Interviewer: The target is the mRNA interferase HigB from Morganellaceae: MHVISKDPFEKAARDFPNDADAIIAMYKQLKEKDFENPAELRNQFPSLDNFKYRNKWWVIDIGGQNLRMIAYIHFVNKRLYVKHIATHAEYDKLTKQYRETKE

The starting design is an 82-residue minibinder: NNEYKKEALEYFEYFPSLVDLVEDFVEDGAEKRFTKKELKIIKKMIKDLKKRKKNIDLNSKKEAKIFIKKFEELYSYVMALI

Here is the predicted structure of the unmutated complex.
């Protein structure tokens, strides 16, 4: 898929050295091929789940649940836009913000 | 060494996809995701990036870094709103 951008993955790899290999592997795997639908993407990334508070937003675990990627995914156009790469604590905080209405 | 040129070219590929993302949210939500003021700001930033891309000297490290910085500003602004 066209992954926008590489920067969040590189930043996360610097910030979380113990997870860096998993982070870079995820970027490469997402960029390497196209996924037609959520079921195909979940075959590659079993932790794939909808982000509860936003349509077309998805969550995938990185590094055996150490980190989570939140992304907007347009399956028809094969585009993935990274919103966050976060620890579980950061993810819980972000989820609370998104649960409340935007603004 | 041309690492900054390679990076700028990657952002040239990202830029049309970011424009498409903005359009997806405009079409899908019809101004619900962006106020008229916010959309005006986004369109102005897109216009600036289009002009910079057209006029860029890819042999200039400074111009490459400025393009990337302006792209990241637009990206961050859009992501904060959606």
């Amino acid at each position: 898929m066209h992954v926008i951008s590489k920067d969040p993955f590189e930043k996360a790899a610097r910030d979380f050295p113990n997870d860096a290999d998993a982070i870079i592997a995820m970027y490469k795997q997402l960029k390497e091929k196209d996924f037609e639908n959520p079921a195909e993407l979940r075959n590659q990334f079993p932790s794939l789940d909808n982000f509860k508070y936003r349509n077309k937003w998805w969550v995938i675990d990185i590094g055996g649940q150490n980190l989570r990627m939140i992304a907007y995914i347009h399956f028809v156009n094969k585009r993935l836009y990274v919103k966050h790469i976060a620890t579980h604590a950061e993810y819980d905080k972000l989820t609370k913000q998104y649960r409340e209405t935007k603004e | 060494n041309n690492e900054y040129k390679k990076e700028a070219l990657e952002y040239f590929e990202y830029f049309p996809s970011l424009v498409d993302l903005v359009e997806d949210f405009v079409e899908d939500g019809a101004e619900k995701r962006f106020t008229k003021k916010e959309l005006k700001i986004i369109k102005k930033m897109i216009k600036d990036l289009k002009k910079r891309k057209k006029n860029i000297d890819l042999n200039s490290k400074k111009e490459a870094k400025i393009f990337i910085k302006k792209f990241e500003e637009l990206y961050s602004y859009v992501m904060a709103l959606i």

Where do they meet?

Designer: Binder helices 1 and 3 face the target's N-terminal stretch, His2 to Asp7, and a strand surface bearing Tyr72, His74, Arg79 and Tyr81. Every structure and binding effect here is computed, not measured. Edits are always to the binder, and each mutant is built on and compared with the best design so far, the baseline.

Interviewer: Binder Tyr75 rests against target Ile4 and hydrogen-bonds to the backbone of Ile4 and Val82. Would Tyr75Ser lose grip?

Designer: No, its predicted grip stays about the same. Serine makes no steady contact, but binder Glu7 gains a salt bridge to target Lys6, which may compensate. Ties leave the baseline unchanged.

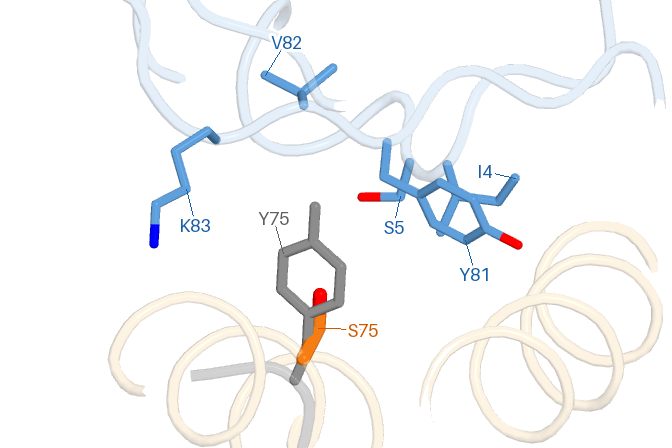
Tyr75Ser, with the old side chain gray, the new one orange, and target residues including Ile4 and Val82 blue. Only one of the repeated predictions is pictured each time, with dashes for its possible hydrogen bonds; the discussion ignores those that don't recur across predictions.

Interviewer: Binder Leu21, in helix 1, lies against target Tyr72 and Tyr81. Does Leu21Gln make binding less effective?

Designer: Yes, it is predicted to be far less effective. No reliable bound arrangement emerges. A polar amide probably suits those aromatic rings poorly.

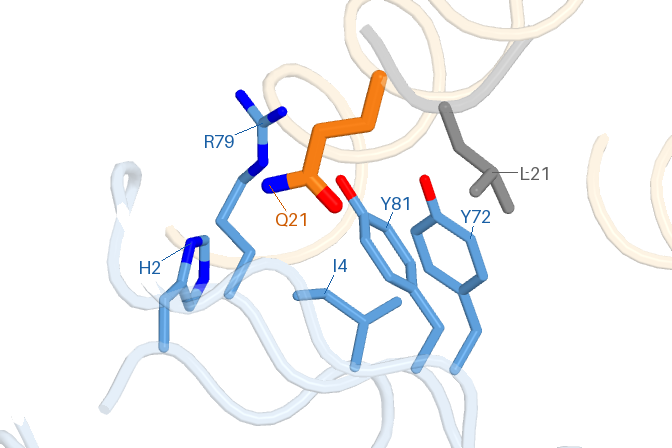
Leu21Gln overlaid on the earlier pose, with target Tyr72 and Tyr81.

Interviewer: Binder Phe25 also touches target Tyr72. Does Leu21Pro + Phe25Ala outperform the baseline?

Designer: No, it is predicted to underperform by a wide margin. Its placement on the target is uncertain. Proline may distort the helix and alanine removes hydrophobic surface, but their effects cannot be separated.

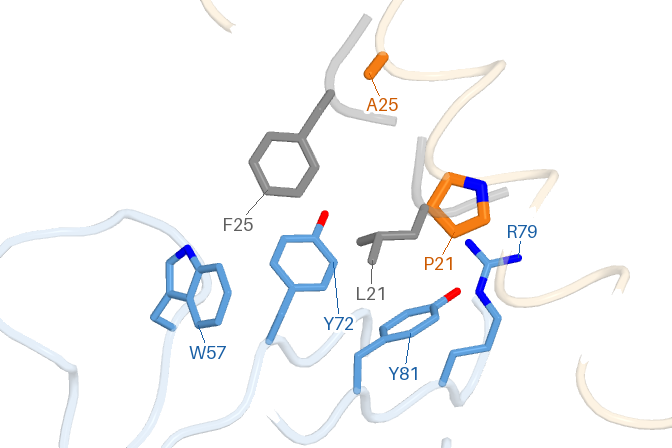
Leu21Pro + Phe25Ala overlaid on the earlier pose, with target Trp57, Tyr72 and Tyr81.

Interviewer: Briefly, what is the expected effect of Leu21Tyr, beside those same target tyrosines?

Designer: It is expected to diminish binding greatly. Again there is no dependable pose. The ring may be too bulky for the space leucine fills.

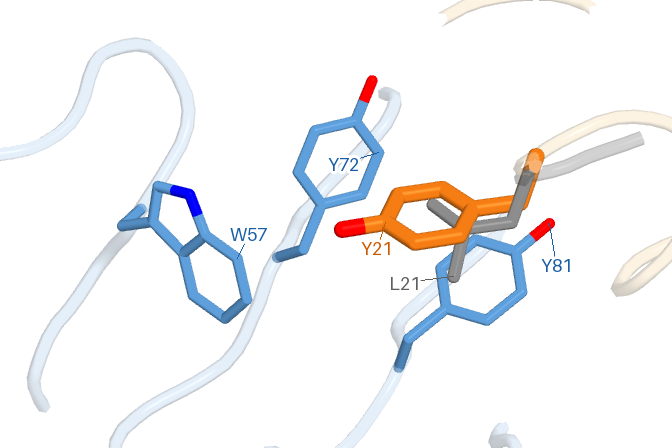
Leu21Tyr overlaid on the earlier pose, with target Trp57, Tyr72 and Tyr81.

Interviewer: Binder Glu72, in helix 3, sits near another negative charge, target Asp7. Would Glu72Asn loosen the grip?

Designer: No, the predicted grip tightens. Asparagine settles against Asp7, and removing the repulsion is the likely benefit. Glu72Asn joins the baseline.

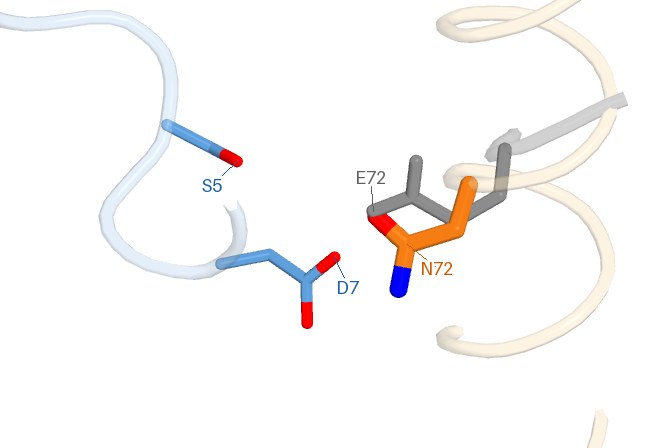
Glu72Asn with target Ser5 and Asp7.

Interviewer: Binder Asp20, in helix 1, forms a salt bridge with target Arg79. Does Asp20Trp render the binder less effective?

Designer: No, it is about equally effective in the prediction. Tryptophan leans on target His74 and Tyr81, and binder Asp24 gains a hydrogen bond to target Tyr72, perhaps offsetting the lost bridge.

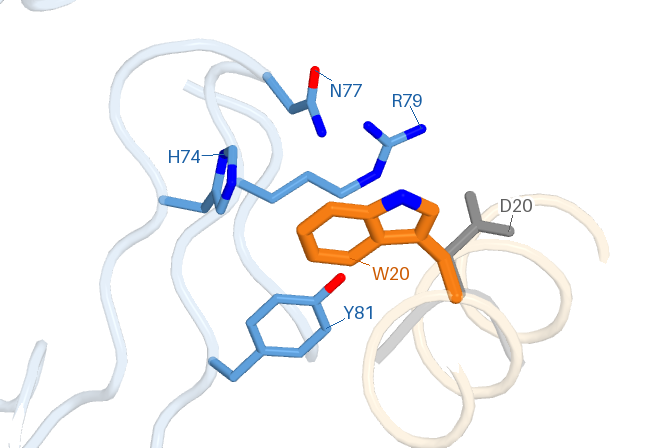
Asp20Trp with target His74, Arg79 and Tyr81.

Interviewer: Binder Tyr11, in helix 1, only grazes target Ser5, Lys6 and Asp7. Does Tyr11His beat the baseline?

Designer: No, they are predicted to perform alike. Histidine hydrogen-bonds to Asp7, but binder Glu7 leaves target Lys6 and sits near that same aspartate, so gains and losses may cancel.

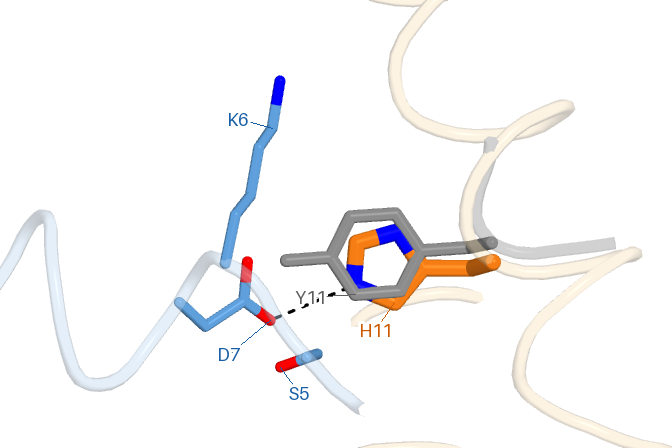
Tyr11His with target Ser5, Lys6 and Asp7.

Interviewer: What should we expect from Leu21Val, which shortens the side chain touching target Tyr72 and Tyr81?

Designer: Much weaker predicted binding. The binder finds no convincing pose. Valine is hydrophobic but branches near the backbone and favors helices less, so this position seems to need leucine's shape as well as its greasiness.

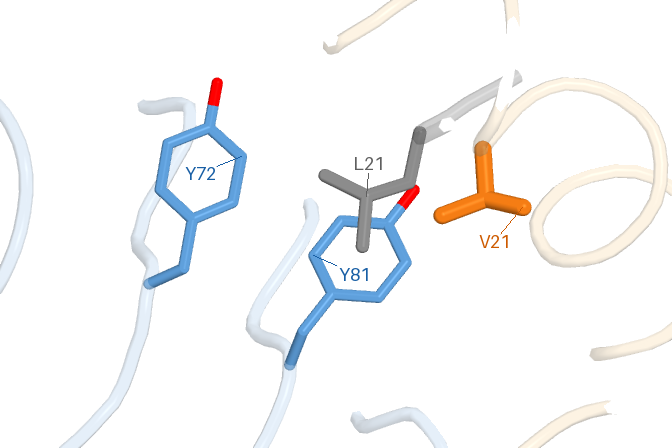
Leu21Val with target Tyr72 and Tyr81.

Interviewer: Binder Asp20 pairs with target Arg79, while binder Ala30, in a loop, has no steady partner. Would Asp20Glu + Ala30Lys lose grip?

Designer: No, the modelled grip is much the same. Glutamate keeps the salt bridge and lysine finds no lasting contact, which probably explains the tie.

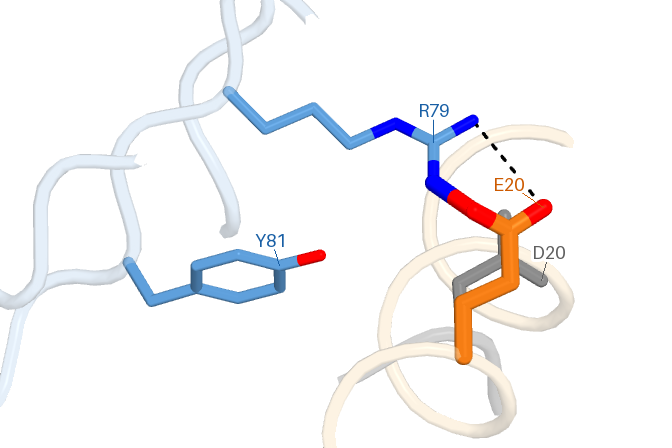
Asp20Glu with target Arg79 and Tyr81.

Interviewer: Binder Ser17, in helix 1, touches target Ile4 and Arg79 and hydrogen-bonds to His2 and, through backbone, Tyr81. Binder Asn72 meets target Asp7. Is Ser17Gln + Asn72His less effective?

Designer: No, it is computed to be about as effective. Gln17 adds a hydrogen bond to target Arg79, and His72 to target Ser5. Binder Glu10 and Tyr14 lose their bonds to target Lys6, possibly evening things out.

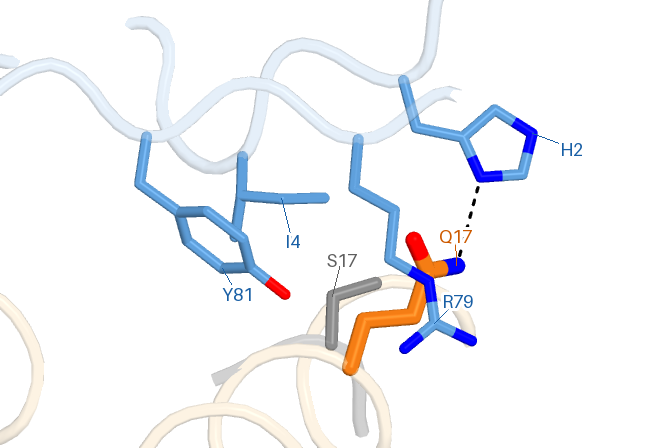
Ser17Gln with target His2, Ile4, Arg79 and Tyr81.

Interviewer: Binder Pro16, in helix 1, has no stable target contact. Does Pro16Tyr outperform the baseline?

Designer: No, their predicted binding is similar. Tyrosine finds no partner either, probably because this position lies too far from the target.

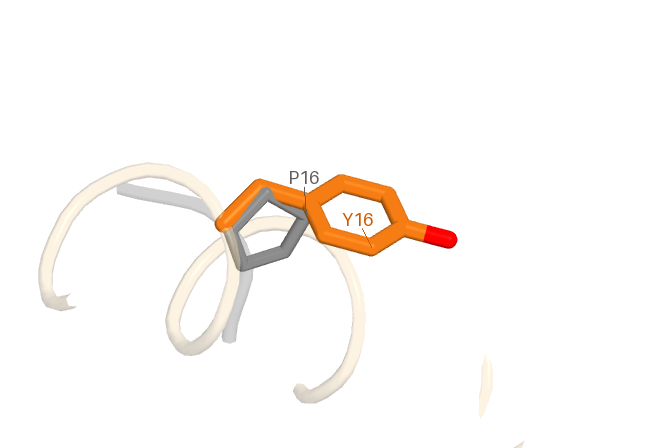
Pro16Tyr, with no target residue near enough to draw.

Interviewer: Binder Arg33, in a loop, lies near the likewise positive target Arg54. In short, what is expected of Arg33Lys?

Designer: Essentially no effect on predicted binding. Lysine keeps a positive charge near Arg54, so any repulsion presumably persists.

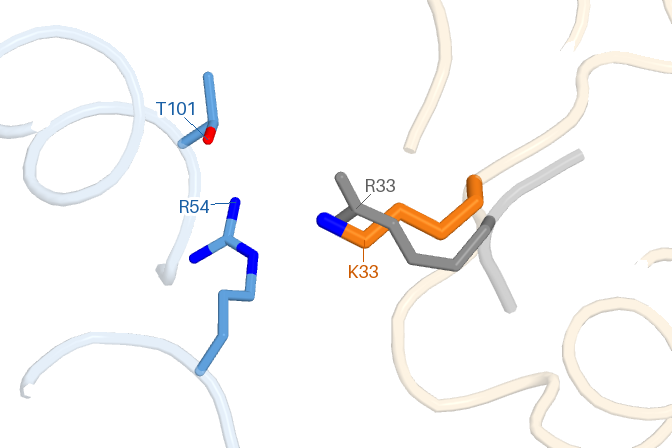
Arg33Lys with target Arg54 and Thr101.

Interviewer: Asp24Glu + Arg33Tyr changes that arginine along with a helix 1 aspartate that just brushes target His74. Would this mutant lose grip?

Designer: No, its predicted grip tightens greatly. Glu24 forms a salt bridge with target Lys56, hydrogen-bonds to Tyr72 and His74, and lies against Tyr72. Tyr33 has no steady contact. Glutamate's extra reach and the removal of a charge near target Arg54 could both help, and both edits enter the baseline.

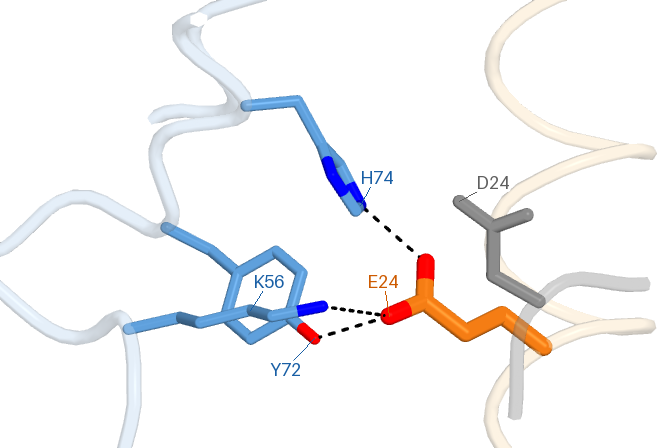
Asp24Glu with target Lys56, Tyr72 and His74.

Interviewer: Binder Ser17 now hydrogen-bonds to target His2, Arg79 and Tyr81. Does Ser17Asn make binding less effective?

Designer: No, it is predicted to be similarly effective. Asparagine loses the His2 bond but keeps the others, suggesting that this position accepts several neutral polar side chains.

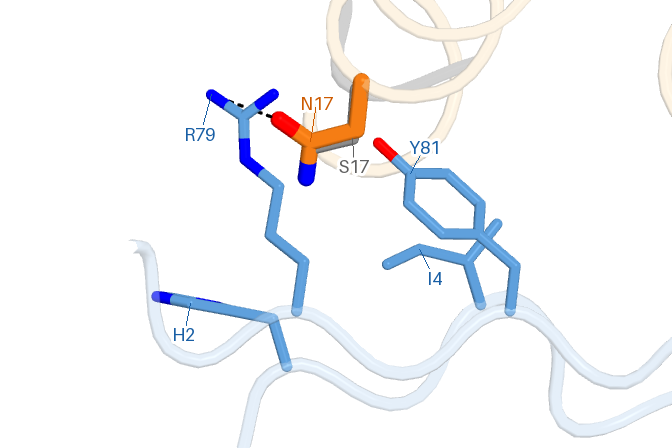
Ser17Asn with target His2, Ile4, Arg79 and Tyr81.

Interviewer: Binder Glu24 engages target Lys56, Tyr72 and His74. Does Glu24Phe do better than the baseline?

Designer: No, it does far worse in the prediction. Phenylalanine touches His74 but loses the salt bridge and hydrogen bonds. Binder Asp28 picks up target Lys56, apparently without replacing what glutamate's polar network provides.

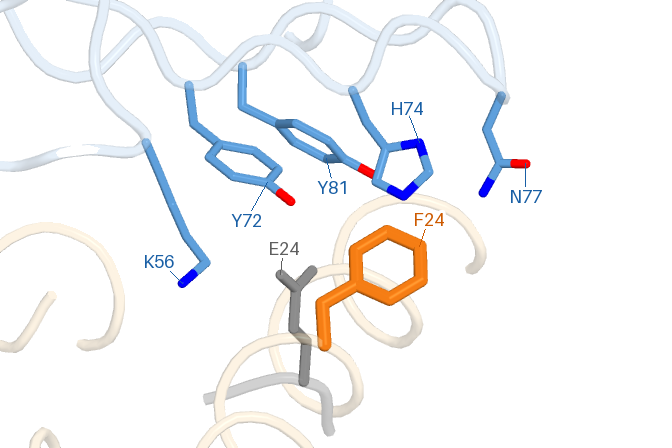
Glu24Phe with target Lys56, Tyr72 and His74.

Interviewer: Binder Phe71, in helix 3, makes only glancing contact with target Ile4 and Ser5. What is the expected effect of Phe71Asn?

Designer: It is expected to diminish binding. Asparagine has no steady target contact, and binder Tyr14 loses its hydrogen bond to the backbone of target Lys6. The phenylalanine may help by holding neighboring interface residues in place.

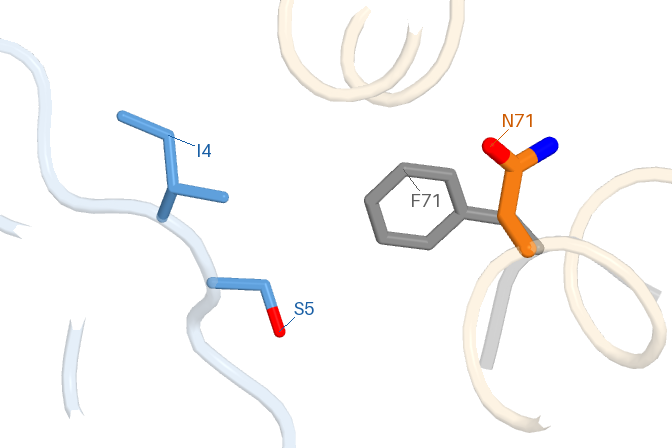
Phe71Asn with target Ile4 and Ser5.

Interviewer: In helix 1, binder Glu10 forms salt bridges with target Lys6 and Lys31, and binder Leu18 skims target Tyr81. Would Glu10Leu + Leu18Ile loosen the grip?

Designer: No, the computed grip holds about level. Leu10 only brushes Lys31, and Ile18 still skims Tyr81. The bridges may contribute little, or new contacts from binder Asn72 and Tyr75 to target Ser5 may compensate.

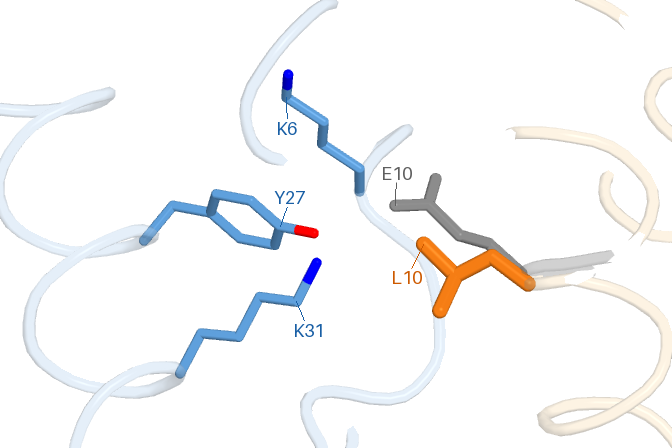
Glu10Leu with target Lys6, Tyr27 and Lys31.

Interviewer: Binder Tyr14, in helix 1, lies along target His2, Ile4 and Ser5 and bonds to the Lys6 backbone. Tyr14Gln + Leu18Met replaces it and the leucine near target Tyr81. Is that less effective?

Designer: Yes, far less effective by prediction. Gln14 touches target Ile4 and hydrogen-bonds to the Val3 backbone, while Met18 makes only faint contact. Binder Glu7 and Glu10 lose their bridges to target Lys6. Losing the ring may hurt, but methionine could share the blame.

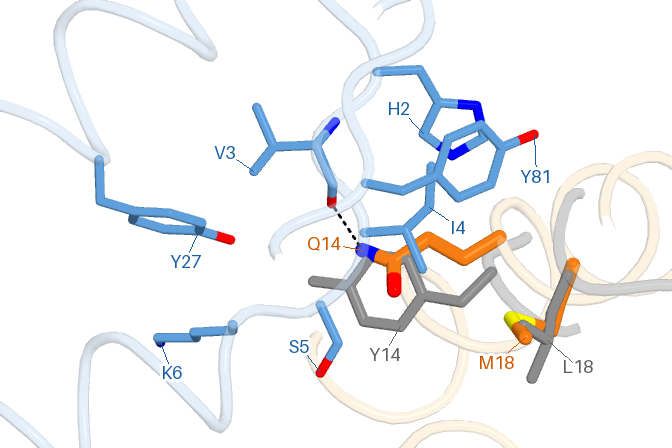
Tyr14Gln + Leu18Met with target His2 through Lys6, Tyr27 and Tyr81.

Interviewer: Does Tyr14His, replacing only that tyrosine along the target's N-terminal stretch, outperform the baseline?

Designer: Yes, it is predicted to outperform it. Histidine stays against target Ile4 and hydrogen-bonds to the backbone of Val3 and Ile4, while binder Tyr11 takes over the bond to the target's Lys6 backbone. A compact polar ring may fit this stretch better. The Lys6 salt bridges vanish here too, so their loss alone is unlikely to explain the previous mutant. Tyr14His is kept.

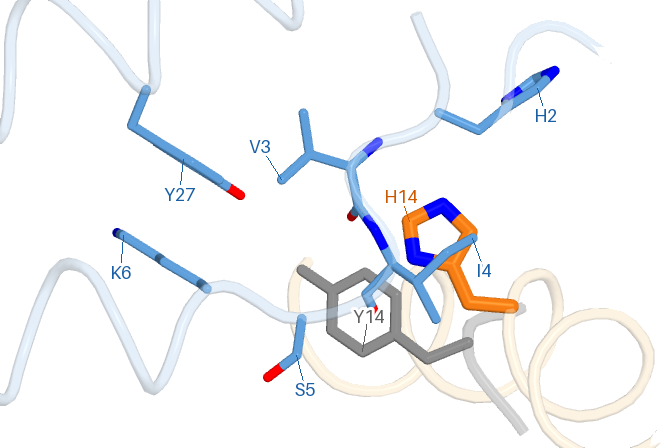
Tyr14His with target His2 through Lys6 and Tyr27.

Interviewer: Which design ranks best overall?

Designer: Tyr14His + Asp24Glu + Arg33Tyr + Glu72Asn, which has a confidently modelled interface and far better predicted binding than the start. Its sequence is: NNEYKKEALEYFEHFPSLVDLVEEFVEDGAEKYFTKKELKIIKKMIKDLKKRKKNIDLNSKKEAKIFIKKFNELYSYVMALI

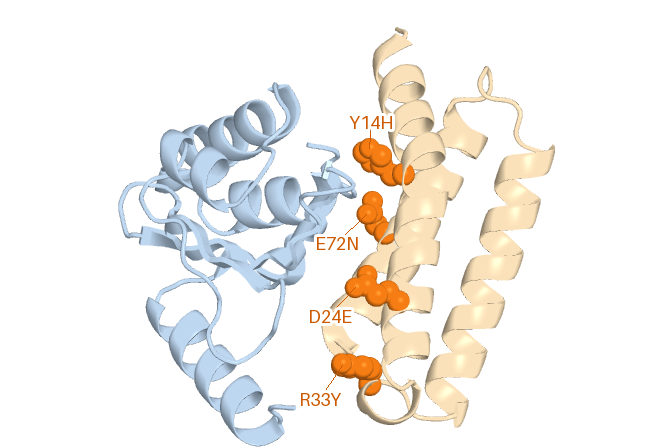
The final complex, with the target pale blue, the binder pale orange, and side chains that differ from the start as orange spheres.

Interviewer: So what does this target want from a binder?

Designer: On helix 1, the predictions favor leucine at 21 against target Tyr72 and Tyr81, glutamate at 24 reaching target Lys56, Tyr72 and His74, and histidine at 14 bonding to the target's N-terminal backbone. On helix 3, they favor phenylalanine at 71, probably as support, and an uncharged polar residue at 72 beside target Asp7. Removing the positive charge at binder position 33 may help, though that edit never appears alone.

Binder positions 11, 16, 17, 20 and 75 tolerate the replacements tried, even where contacts change. The predictions argue against a polar, bulkier or shorter residue at 21, phenylalanine at 24, a small polar residue at 71, and a negative charge at 72.